# Minibinder variants against UniProt P40896

The target was the protein with UniProt accession P40896.

Target sequence: MLMPKSVALLRIRYTLEAALARGFTTVRDCGGAEGFLKAEIRQGSLNGPRLITCGHAISQTGGHGDLRSGALPASAFDSCSCHFGQVGVVADGVPECYKAAREEFRRGADFIKIMGGGGVASPTDKISNKQFCDDEIKALVDVANSYHTYVTAHAYTAEAIQNCIKLGVKGIEHGNLLDERTAELMAELGCYLTPTLVTYKVMGSDQFSAFLGPENSRKNTEVLYKGIDAMKIAQKKKVKICFGSDLLGPLYGYQTQEFRIRGKVQTTQEILLSATVTPAEMNGLGDKLGQIKPGFIADLLMMKSNPLDDITILDEPESNILFVMKEGRIY

Starting minibinder: GDEVRIEIYIFSGVSPTLAELLKEALKLLKKEFGAELEVEIRVENGIIRLEVRIDSPEAERLREAILKLLFQLIEALLEGDPEAIERALRELKELLDEL

All structures and binding effects described here were computed, not measured.

## The loop after strand 1 and the flanking contacts

The first variant combined the binder mutations S12K, E75W and L78D. In the loop, S12 had grazed target V277 and G290. On helix 2, E75 had rested against target A298, M325 and G328, and L78 against target I292, K293 and A298, with a backbone hydrogen bond to G295. The variant came out behind the start in the prediction. It could not be placed reliably on the target. Putting a charge at position 78, beside nonpolar side chains, may have been costly, but that change was not isolated.

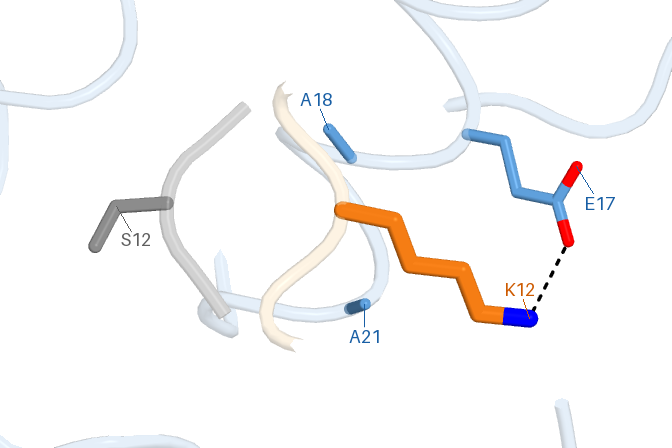
S12K near target E17, A18 and A21, with the old binder laid onto the new pose (old side chain gray, new one orange, target residues blue). Each close-up shows one of several predicted models, with close polar atoms joined by dashes; the discussion ignores those that don't recur across predictions.

F11R, S15Y and N45F were next applied to the start. F11, on strand 1, had lain against target T276 and L301, while in the loops S15 had met target K293 and N45 had just reached target L308. The calculation disfavored this combination. Its binding position was uncertain, and one plausible cause was the exchange of an aromatic ring for charged arginine beside target L301.

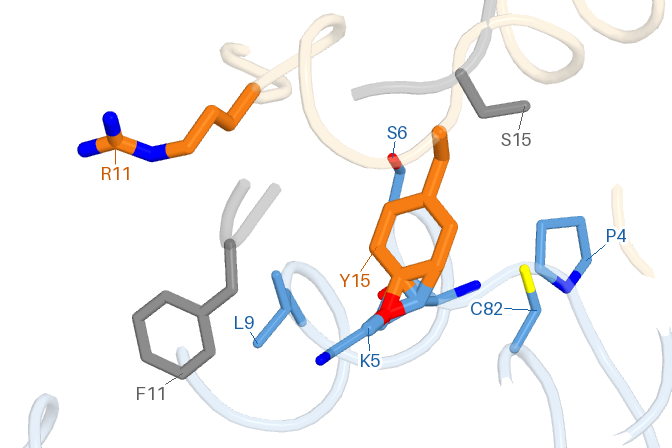
S15Y and F11R with target P4, K5, S6, L9 and C82, the old binder overlaid on the new pose.

Another variant paired E7I with S12Q. E7, on strand 1, had formed a backbone hydrogen bond with target M303, and S12 had lightly touched target V277 and G290. The pair was inferior by the score, so the start was kept. No dependable complex emerged, and the old contacts offered little explanation, since isoleucine can make the same backbone bond.

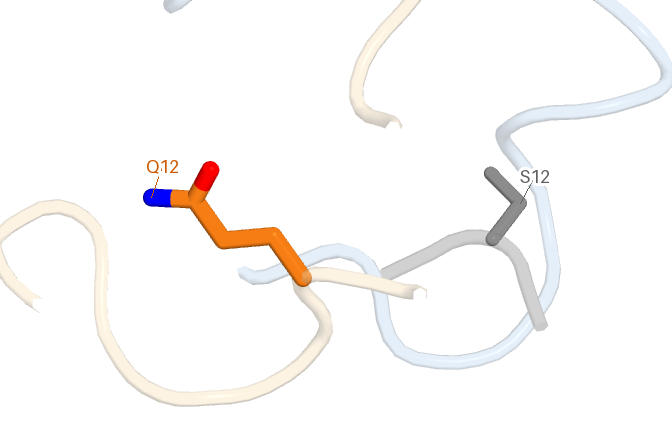
S12Q, with the old binder overlaid on the new pose and no target residue near enough to draw.

S12P was then combined with K68M and Q72E on helix 2. S12 had only its marginal contacts, whereas K68 had leaned on target F323 and I330, and Q72 on I330. Predicted affinity increased slightly, making this the best design so far. P12 nestled against target T276, Q291, I292 and L300, M68 kept the lysine's partners, and E72 only brushed I330. Proline may have stiffened the loop in a useful shape, and methionine may have suited the nonpolar patch better than lysine, but the credit could not be divided.

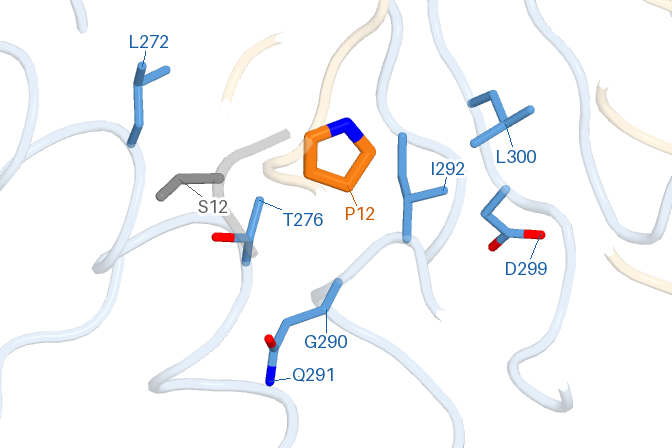
S12P among target L272, T276, G290, Q291, I292, D299 and L300.

## Strand 1, helix 2 and the approach to helix 1

With those three mutations carried forward, Y9W was tried on strand 1. Y9 had hydrogen-bonded through its backbone to target M303 and lain along K304, S305 and N306. The modelled interaction became much weaker. The binder no longer had a well-defined placement, perhaps because the larger indole fitted poorly against this target loop.

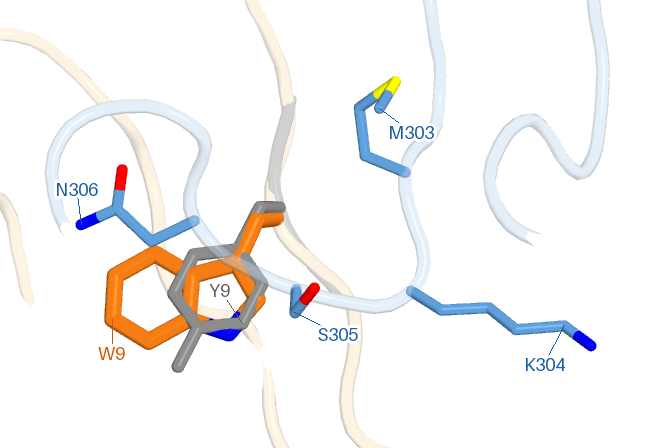
Y9W beside target M303, K304, S305 and N306.

On helix 2, M68K restored the lysine and E72P introduced a proline. M68 had contacted target F323 and I330, while E72 had skimmed I330. This variant came out far behind in the prediction. Its contacts could not be trusted. Proline lacks the amide hydrogen needed for helical hydrogen bonding and may have distorted the helix, though the lysine could also have contributed.

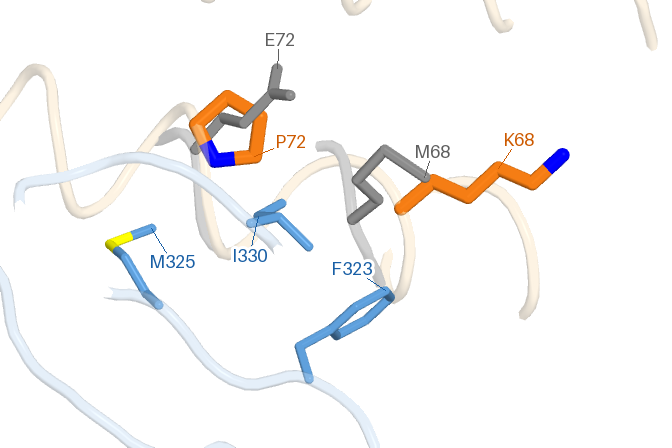
M68K and E72P facing target F323, M325 and I330.

S15A removed a hydroxyl from the loop leading into helix 1. S15 had touched target K293 and made a backbone hydrogen bond with target I292. Predicted affinity decreased sharply. No reliable arrangement was found. Because alanine retains the backbone groups, the result suggested a role for the hydroxyl, possibly in shaping the loop or capping the helix.

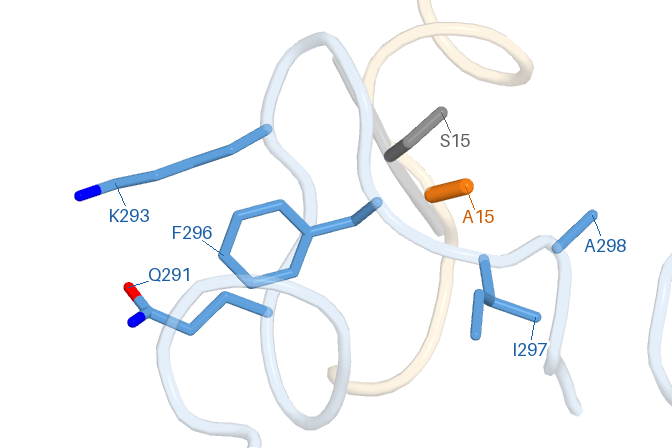
S15A with target Q291, K293, F296, I297 and A298, the old binder overlaid on the new pose.

I10V shortened a strand 1 side chain and was accompanied by M68K. I10 had made glancing contact with target I292, L301 and M302, and M68 had sat against target F323 and I330. The variant was inferior by the score to the best design so far. Its docking was uncertain. Both mutations reduced hydrophobic character near nonpolar target residues, and either could have accounted for the loss.

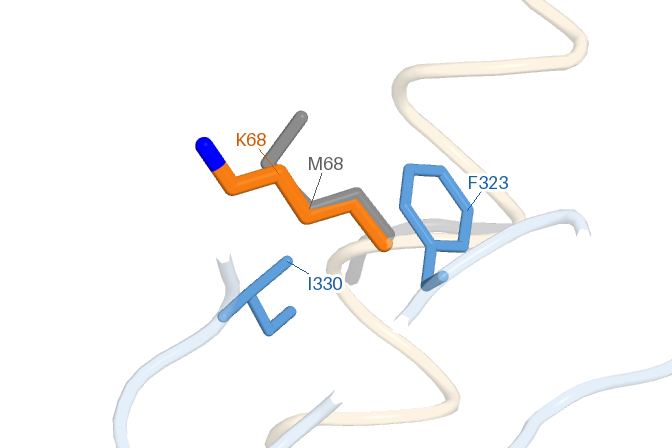
M68K next to target F323 and I330.

## The helices and strand 1 against the target's loops

L18M changed a helix 1 residue that had rested on target I292. The modelled interaction became much stronger, and this variant became the best design so far. M18 reached target P294 as well as I292. Elsewhere, binder I10 gained packing with target I292, binder P12 with target G290, and binder T17 with target P294, while binder N45 lost target L308. The longer, more flexible methionine probably followed the target loop more closely and let its neighbours settle.

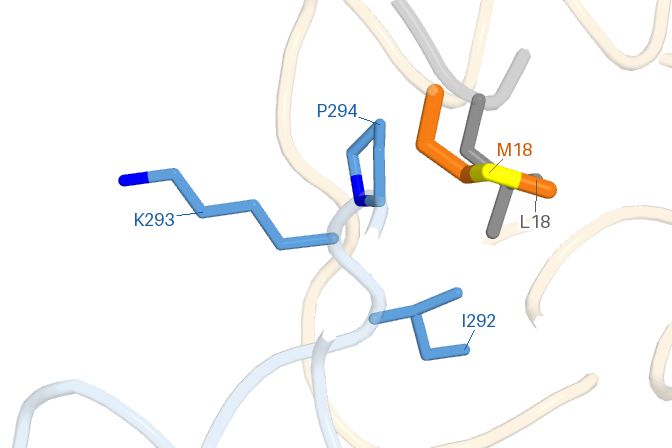
L18M against target I292, K293 and P294.

With M18 retained, Y9H placed a smaller ring on strand 1. The tyrosine had still run along target K304, S305 and N306, its backbone bonded to M303. The calculation strongly disfavored histidine. The model gave no secure binding position. Taken with Y9W, this suggested that an aromatic ring alone was insufficient and that tyrosine's shape or hydroxyl mattered.

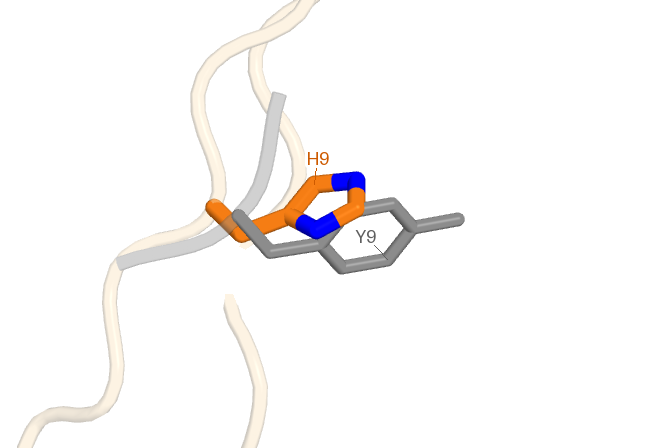
Y9H, with the old binder overlaid on the new pose and no target residue within drawing distance.

T17E and E75Y altered helices 1 and 2, respectively. T17 had touched target P294, and E75 had lain against target A298, M325 and G328. The pair came out ahead in the prediction, and both were carried forward. Y75 kept the glutamate's partners, while E17 had no persistent target contact. Binder M18 gained target K293, but packing was lost between binder I10 and target I292, binder P12 and target T276, and binder L21 and target P294. Binder E44 also came near the like-charged target D309. Tyrosine plausibly suited the uncharged patch better than glutamate, although neither mutation was tested alone, and tryptophan at 75 had appeared in a disfavored combination.

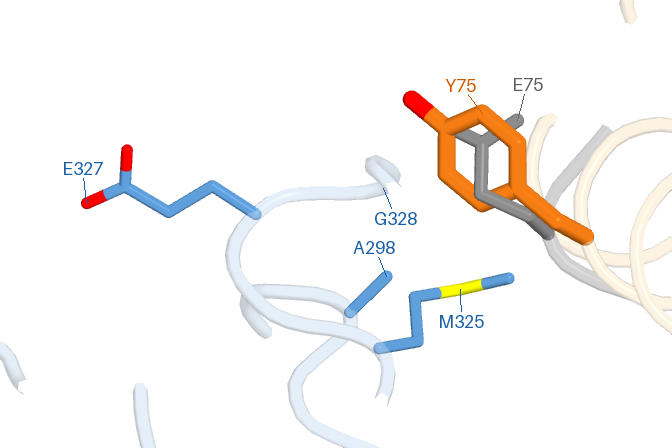
E75Y beside target A298, M325, E327 and G328.

## Binder position 15 and the aromatic contacts

S15M lengthened the loop side chain where serine had met target K293 and bonded through its backbone to target I292. The variant was far inferior by the score. Yet M15 kept both interactions and added packing with target Q291 and I292. Binder E17 formed a salt bridge with target K293, binder P12 regained target T276, and binder E44 left target D309, although binder E72 lost target I330. These contacts did not explain the large drop. As with alanine, losing the serine hydroxyl may have unsettled the binder's local structure.

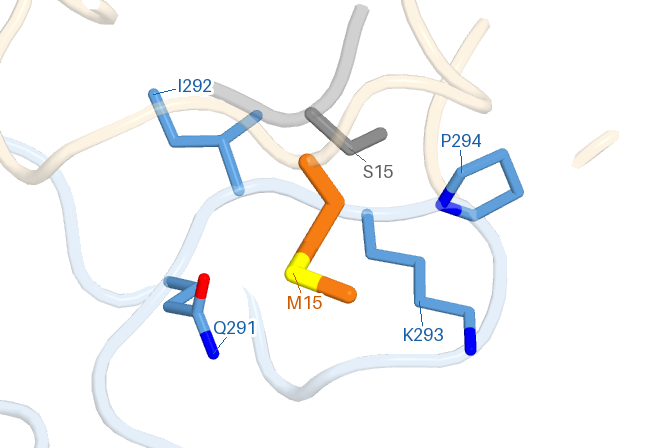
S15M alongside target Q291, I292, K293 and P294.

F11I, S15N and F71R were made together in the best design so far. F11 had contacted target L272, T276, L301 and P307, with a backbone bond to L301, and S15 had engaged target I292 and K293. On helix 2, F71 had covered target L300, L301, M302, F323, M325 and I330. Predicted affinity decreased greatly. No trustworthy complex remained. Arginine on so hydrophobic a surface was a likely liability, though the loss of the F11 ring or the serine could also have mattered.

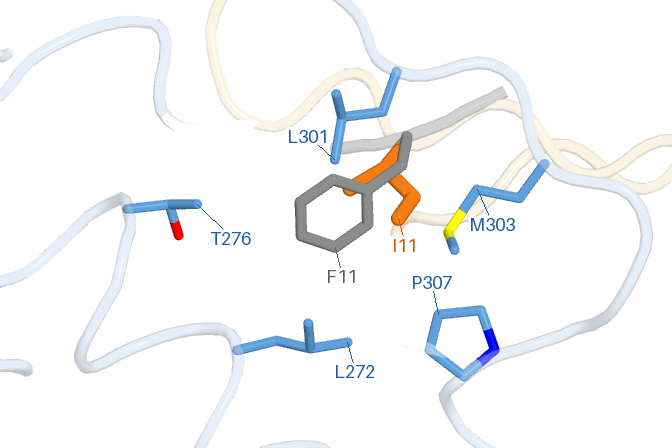
F11I among target L272, T276, L301, M303 and P307.

Y9S and S15W shrank one side chain and enlarged another. Y9 had lined target K304 through N306 and S15 had touched target K293, with backbone bonds to target M303 and I292, respectively. The calculation heavily disfavored the pair. The binder's placement was unresolved, but the outcome agreed with the single mutations at both positions, which had pointed to specific needs for tyrosine and serine.

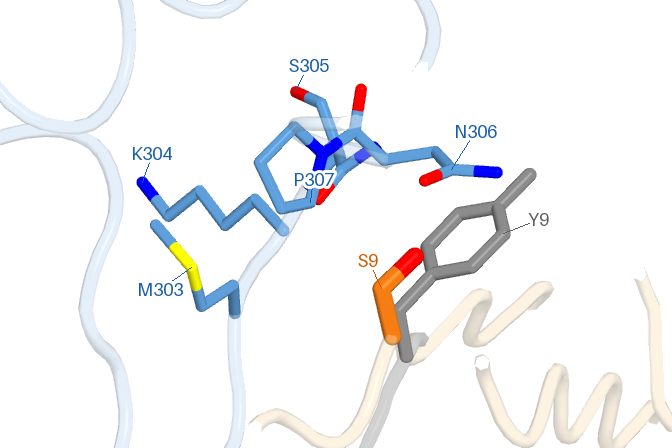
Y9S beside target M303, K304, S305, N306 and P307.

## The whole interface

The best design overall carried S12P, T17E, L18M, K68M, Q72E and E75Y. It was far superior to the start by the score, and its interface was predicted with confidence.

Final sequence: GDEVRIEIYIFPGVSPEMAELLKEALKLLKKEFGAELEVEIRVENGIIRLEVRIDSPEAERLREAILMLLFELIYALLEGDPEAIERALRELKELLDEL

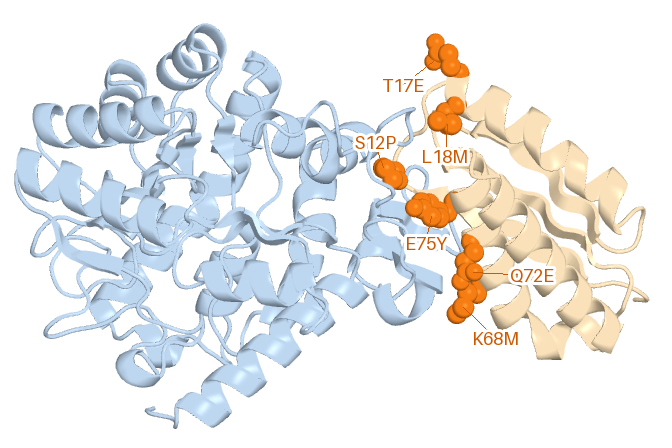
The final complex, with the target pale blue, the binder pale orange and side chains that differ from the start shown as orange spheres.

The predictions favored a binder whose strand 1 hydrogen-bonded to the backbone of target L301 and M303, with tyrosine at binder position 9 and phenylalanine at 11. The following loop bonded to the backbone of target I292 and did best with small, hydroxyl-bearing serine at 15. Flexible, nonpolar methionine at 18, against target I292 and P294, gave the clearest single gain. On helix 2, F71 covered the hydrophobic surface around target M302 and F323, and L78 rested on target I292. Proline at 12, methionine at 68 and tyrosine at 75 were also favored, but their support, like that for F11, F71 and L78, came only from combined mutations.

The predictions argued against every replacement tried for binder Y9 or S15, even one that added contacts. Less decisively, they argued against charged residues at binder positions 11, 71 and 78, and against proline within helix 2.